# Interface replacements in a nanobody against PAB1135

The site on PAB1135, an RNA-binding protein from Pyrococcus abyssi, posed a mixed chemical problem. A glutamate-rich helix lay beside nonpolar side chains, so a binder had to cover greasy surface while accommodating charges that are costly to remove from water. All structures and outcomes here were computed, and none was tested experimentally.

Target sequence: MAGKLQAHNIRIRTFIHATEDPEKVLEALETLFPEEISPKDVEFEVIETEGYFGNPILVVDAEIKHSRNIRKFLENLRGLLSKEDRKYLWEHAEEKVDETGTFYIRFDKQKAYLGEVKVSEGEDVIHVRIKVKAFPMKKEAVVKAVREWLEGED

Starting nanobody: QGQLVESGGGLVQPGGSLRLSCADAGDDLIGYSMAWYRQAPGKERELVARIILDVSIRYADFVKGRFTISRDNAKSTLYLQMNSLKPEDTAMYYCARGGFGGRRVDYWGQGTRVTVSA

This is the structural model for those sequences.
Amino acid sequence: MAGKLQAHNIRIRTFIHATEDPEKVLEALETLFPEEISPKDVEFEVIETEGYFGNPILVVDAEIKHSRNIRKFLENLRGLLSKEDRKYLWEHAEEKVDETGTFYIRFDKQKAYLGEVKVSEGEDVIHVRIKVKAFPMKKEAVVKAVREWLEGED
Amino acid sequence: QGQLVESGGGLVQPGGSLRLSCADAGDDLIGYSMAWYRQAPGKERELVARIILDVSIRYADFVKGRFTISRDNAKSTLYLQMNSLKPEDTAMYYCARGGFGGRRVDYWGQGTRVTVSA
């Protein structure tokens, strides 16, 4: 209860630009995942799309649906967050939760490639979307649950 | 938990071809980073090729277009097509499975021997 966050799913998304090494971007994405989550339990989708000048961009989307793996992901993620990033997310929790109860976090993609989890408001990021379970399912309850999770001890 | 099983190794003359296969008897390969490594006598194990999802393929420099990694997700089988083989390619070849990135290997197969000799 205290310090635990429940969710319906977690969606992790990043982009592979034509000038990037796909393997390095996938390693950045992997930094967010605990070893305890098997790749076969993650639903991957790769979609080709276009950027500004028609340059191909690959969208890599990973989804975690099973409650056990959601718990493992969230516990691991909290342990990777610095005190500064926990404080930042706590202070901005209201603006990072939408009206559907989805909590949004963005991480620096280049630092993730180097093995560092760092919250970023920049452009080159990994997007994490957590569809929070709360009762009642209202933004206020979701924000409260997110804040309690950020305050939890690992 | 499955075990990676390689096949397709053997003795071949220089310039010849072999196709290596790797299967996981207890698991499928979908989602995993899959790779081929090799180890010649007296040398360290080295990457030959890696494939991640449908979007990333990397070859070691010594491959120089001679080998092709692929996988058949329906059969849960990883392949290495080796063409224009040279005596320097003589080694044990290992199938490897990691996470979904290239950082680690979680499981190794027992290997299949490739000998390239006149």

Numbering is sequential along each chain, and residues belong to the binder unless marked as the target's. Each variant was made from the running best and compared with it.

## I52L, S56I and G99R

In CDR2, I52 packed against target E23 and L26, and S56 against target P22. G99 in CDR3 only grazed target E30 and P39. The variant was predicted to bind more tightly and became the running best. L52 added target P22, and I56 added target L58. R99 formed a salt bridge with target E30 and hydrogen bonds to the target backbone at P34, E35 and I37. Both fuller packing and new polar contacts may have contributed.

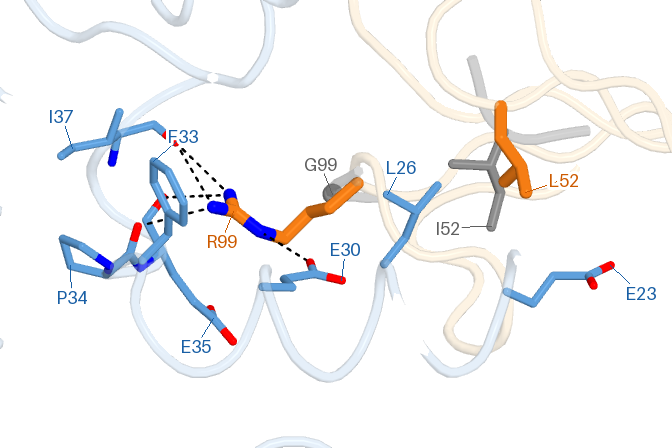
G99R and I52L near target E23, L26, E30, P34, E35 and I37, with old side chains gray, new ones orange and target residues blue. Each close-up shows one of several predicted models, with close polar atoms joined by dashes; only those that persist from model to model count as bonds in the text.

## G102H

G102 in CDR3 made only glancing contact with target E23. Histidine was predicted to impair binding, with some doubt, and was not kept. It hydrogen-bonded to target E23 and E27, while R103 exchanged its salt bridge to target E27 for hydrogen bonds, possibly a poor trade.

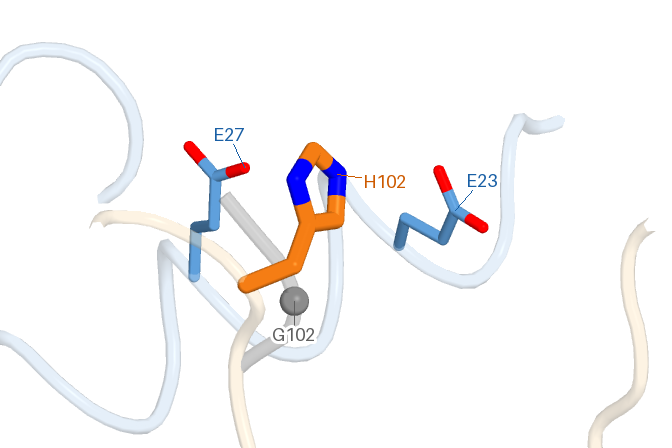
G102H beside target E23 and E27.

## G31M, R58G and R99Y

G31 in CDR1 grazed target P39, R58 in CDR2 paired with target D21 and E23, and R99 held target E30 and the following loop. Together the replacements were predicted to impair binding and were discarded. M31 reached target P39 and F44, and Y99 retained hydrogen bonds to the loop, but G58 lost both salt bridges. No single replacement could be blamed.

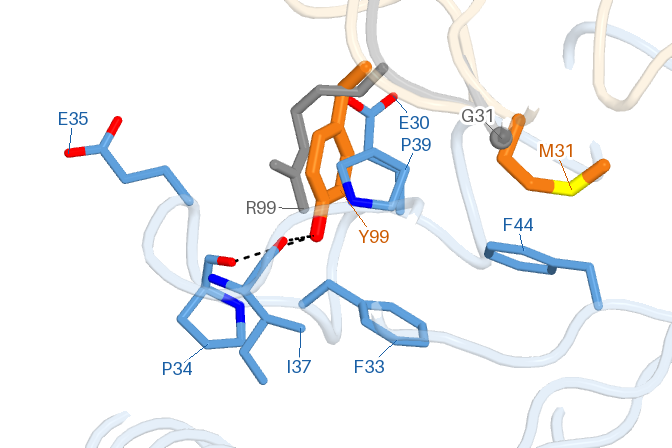
R99Y and G31M with target E30, F33, P34, I37, P39 and F44.

## R99Y

R99, with its salt bridge to target E30, was next replaced alone. Predicted binding was about the same, and arginine stayed. Tyrosine packed against target E30, F33, E35 and P39 and still hydrogen-bonded to the target backbone at P34 and I37. Charge therefore seemed dispensable here, and the preceding loss probably involved G31M, R58G or both.

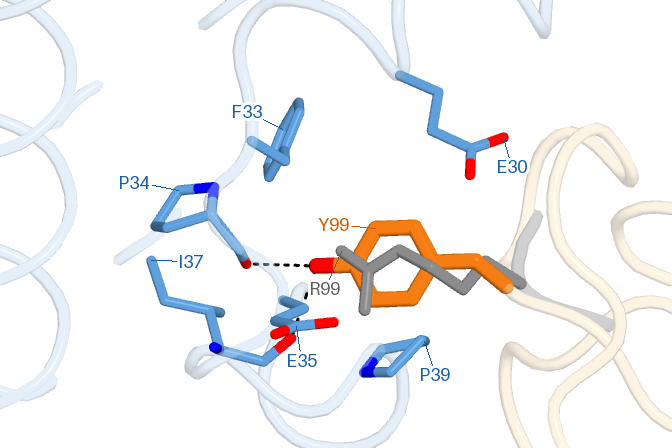
R99Y among target E30, F33, P34, E35, I37 and P39.

## G102D

G102, which scarcely reached target E23, became aspartate. This variant was predicted to bind more weakly and was dropped. D102 packed against target E23 and made a backbone hydrogen bond to target E27, but its carboxylate lay near that same glutamate, suggesting repulsion.

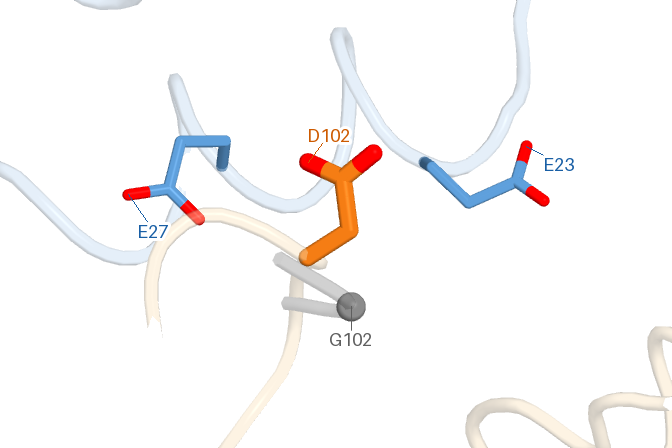
G102D beside target E23 and E27.

## I56S

I56, which rested on target P22 and L58, reverted to serine. The reversal was predicted to impair binding, so isoleucine remained. Serine touched only target P22. This isolated a benefit of the earlier S56I replacement, probably from covering more nonpolar surface.

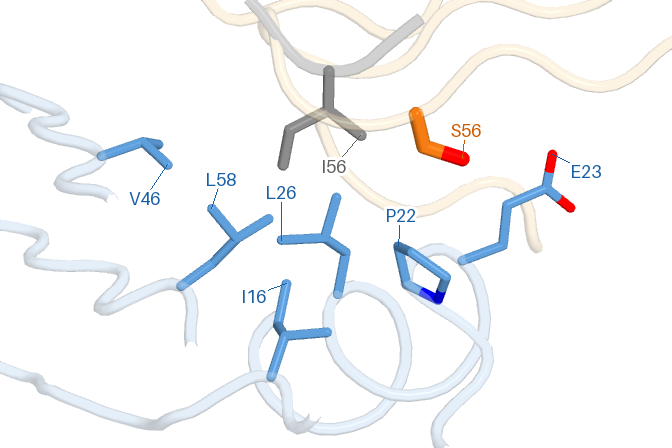
I56S near target P22, L26, V46 and L58.

## I56V, F100W and R103K

I56 touched target P22 and L58. In CDR3, F100 sat among target L29, E30, F33, P39 and F44, and R103 engaged target E27 and Y113. The variant was predicted to bind more weakly and was set aside. V56 lost target L58, W100 exchanged target L29 for V42, and K103 lacked the salt bridge to target E27. Any of these could have mattered.

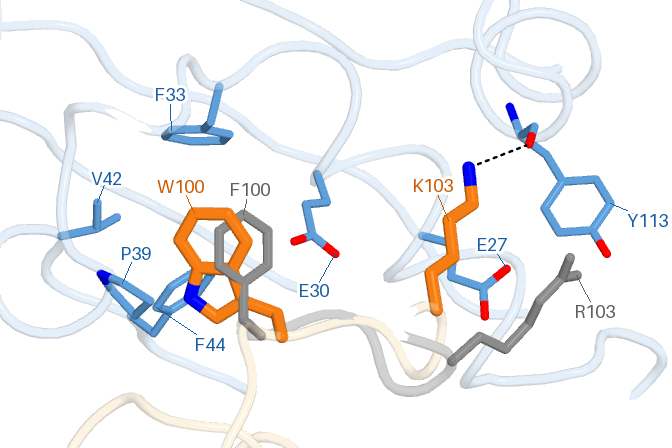
F100W and R103K with target E27, F33, V42, F44 and Y113.

## R99P, G101R and R104K

R99 held target E30 and the adjoining loop, the G101 backbone hydrogen-bonded to target E30, and R104 paired with target E35. The combination was predicted to bind far more weakly and was rejected. R101 gained a salt bridge to target E30, but P99 lost the loop hydrogen bonds and K104 made no lasting contact. Those losses, or a CDR3 backbone strained by gaining proline and losing glycine, were plausible causes.

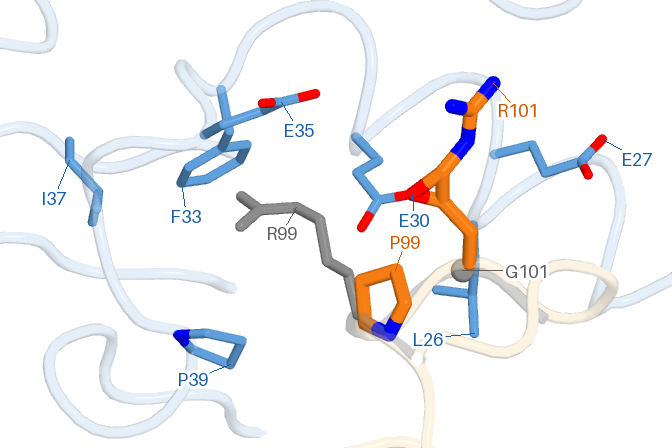
R99P and G101R near target E27, E30, E35 and I37.

## D28T, L29I and D54G

D28 and L29 in CDR1 and D54 in CDR2 had no persistent target contacts. Replacing them was predicted to improve binding slightly, giving a new running best. Only T28 gained a contact, with target K40. Removing two negative charges may also have eased the approach to an acidic surface.

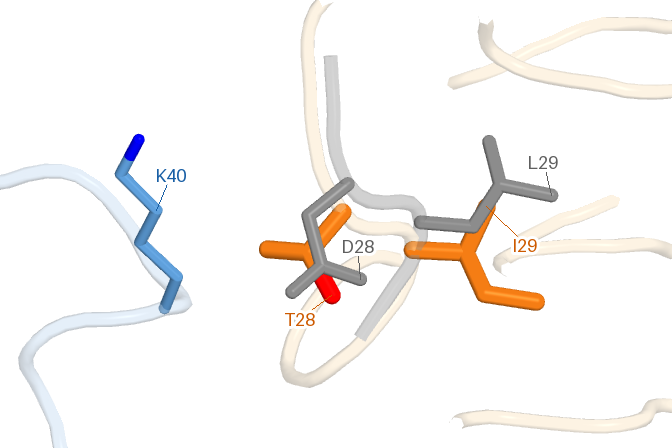
D28T and L29I with target K40.

## L53P and R58N

L53 lay against target L26 and F44, and R58 formed salt bridges with target D21 and E23. Predicted binding hardly changed, and the running best stood. P53 retained target F44, and N58 hydrogen-bonded to target E23. The salt bridges appeared replaceable, unless proline offset their loss.

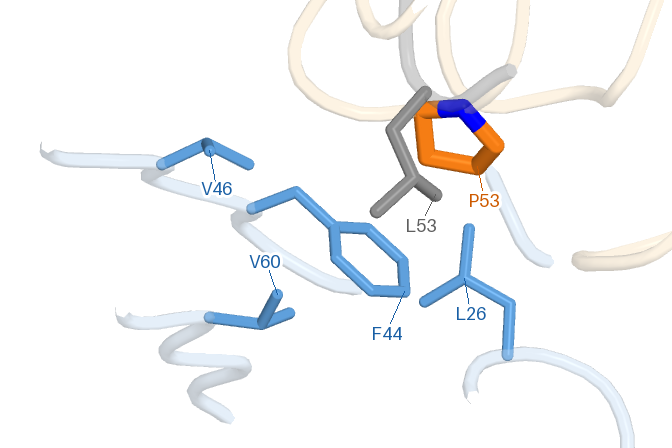
L53P near target L26, F44 and V46.

## I30V

I30 in CDR1 only brushed target K40. Valine was predicted to leave binding essentially unchanged and was not adopted. It made the same marginal contact, consistent with a peripheral position.

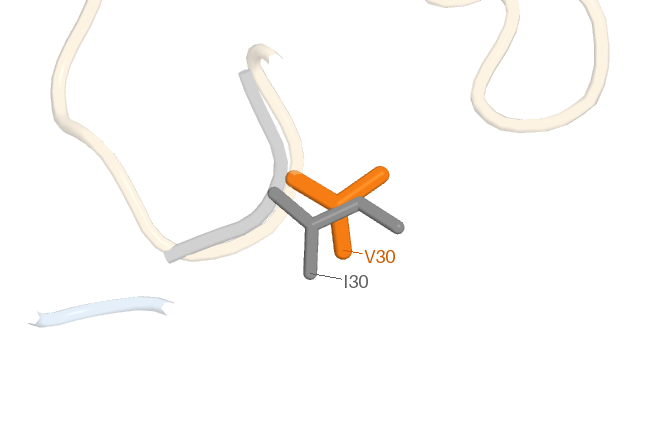
I30V, with no target residue close enough to be drawn.

## I57T

I57 in CDR2 made no stable contact with the target. The threonine variant was predicted to bind slightly more tightly and became the running best. T57 made none either, so the contacts did not explain the gain.

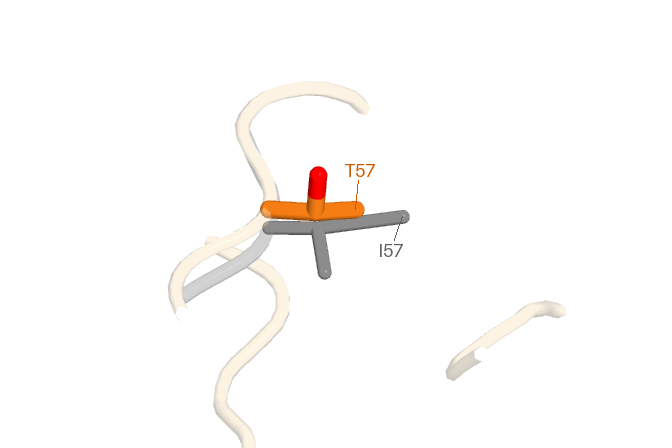
I57T, with no target residue within drawing range.

## I30D

I30, still at the fringe of target K40, became aspartate. Predicted binding stayed about level, and isoleucine was retained. D30 merely grazed target P39 and K40, apparently too loosely to form a salt bridge.

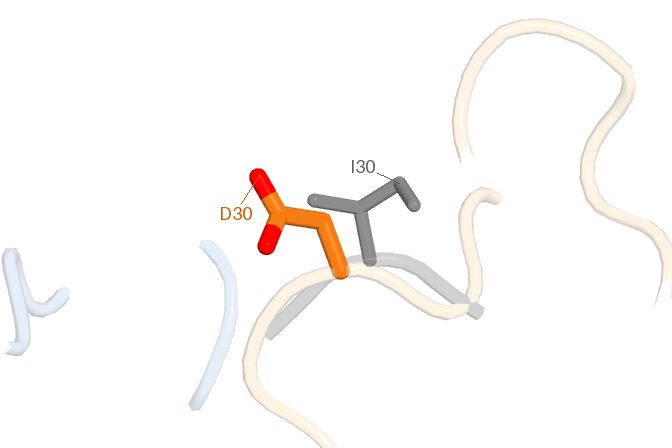
I30D, with no target residue near enough to show.

## F100R and R103L

F100 nestled among target E30, F33, P39 and F44, while R103 lay against target E27. The pair of replacements was predicted to impair binding greatly and was discarded. R100 kept the same neighbors and added a salt bridge to target E30, and L103 touched target E23 and E27. The chemistry was probably mismatched, with a charge in a largely nonpolar pocket and a hydrocarbon against carboxylates.

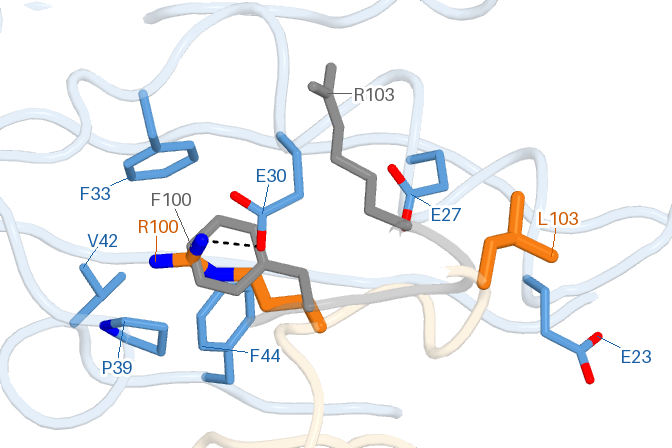
F100R and R103L among target E23, E27, E30, F33, P39 and F44.

## L52N, L53I and R58Y

L52 covered target P22, E23 and L26, L53 covered target L26, F44 and V46, and R58 paired with target D21 and E23. The variant was predicted to bind about as tightly and was not carried forward. N52 hydrogen-bonded to target E23 and still touched target L26, I53 retained target F44 and V46, and Y58 leaned on target E23. New hydrogen bonding may have balanced the lost salt bridges.

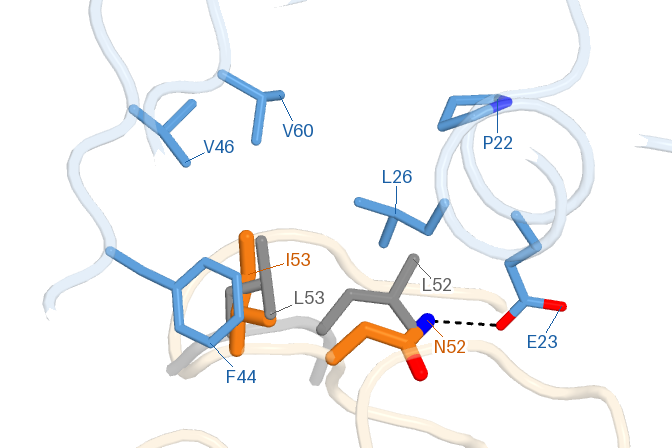
L53I and L52N near target E23, L26, F44 and V46.

## L53P and V55G

L53 touched target L26, F44 and V46, and V55 touched target V46. These replacements were predicted to improve binding slightly and entered the running best. P53 retained only target F44, and G55 had no lasting contact. Reduced packing did not explain the gain, although proline and glycine may have suited the CDR2 turn.

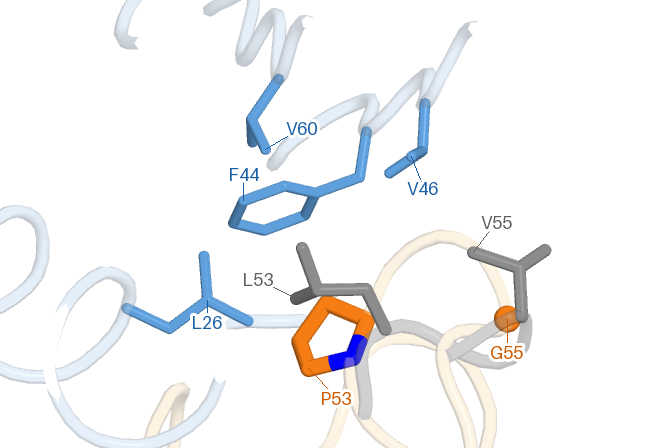
L53P and V55G near target L26, F44 and V46.

## R50H, L52R and P53Y

R50 formed a salt bridge with target E23, L52 rested on target P22, E23 and L26, and P53 met target F44. The variant was predicted to bind far more weakly and was not kept. H50 scarcely reached target E23, which now paired with R52, and Y53 hydrogen-bonded to the backbone of target F44. I56 lost target V46 and L58, suggesting that the bulkier side chains displaced CDR2, though losing R50 may also have mattered.

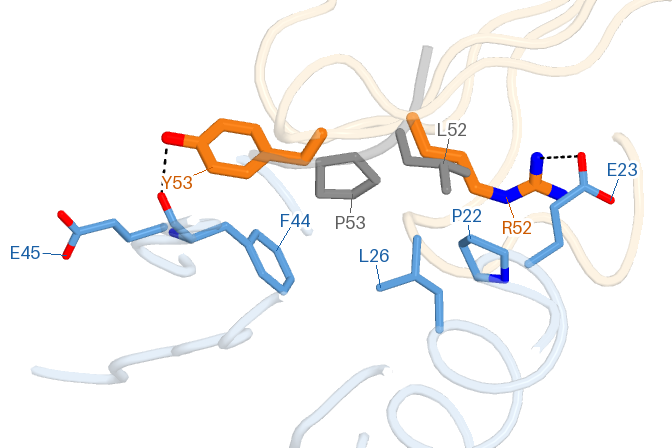
L52R and P53Y with target P22, E23, L26 and F44.

## The final design and what the predictions favored

The overall best carried D28T, L29I, I52L, L53P, D54G, V55G, S56I, I57T and G99R. It was predicted to bind far more tightly than the starting nanobody, with a confidently modelled interface.

Final sequence: QGQLVESGGGLVQPGGSLRLSCADAGDTIIGYSMAWYRQAPGKERELVARILPGGITRYADFVKGRFTISRDNAKSTLYLQMNSLKPEDTAMYYCARGRFGGRRVDYWGQGTRVTVSA

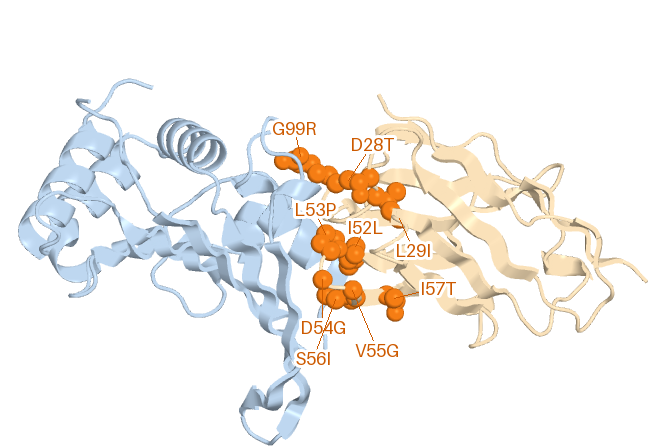
The final complex, with the target pale blue, the binder pale orange and side chains that differ from the start as orange spheres.

The predictions favored nonpolar contacts bordered by polar partners for the target's acids. Isoleucine at 56, over target P22, V46 and L58, had the clearest individual support. F100 occupied the pocket lined by target F33, P39 and F44, although it was only ever replaced alongside other residues. Position 99 suited a large hydrogen-bond donor, arginine or tyrosine, able to reach the target backbone at P34 and I37. R50, R103 and R104 paired with target glutamates, whereas position 58 also accepted asparagine or tyrosine in combined variants.

The predictions disfavored serine at 56 and aspartate, and probably histidine, in place of G102. The largest predicted losses came from combinations that put charge at 100 while removing it from 103, placed proline at 99 while altering 101 and 104, or enlarged 52 and 53 while giving up R50. Each of those variants formed a new salt bridge, so added charge pairing alone was not enough to improve predicted binding to this target.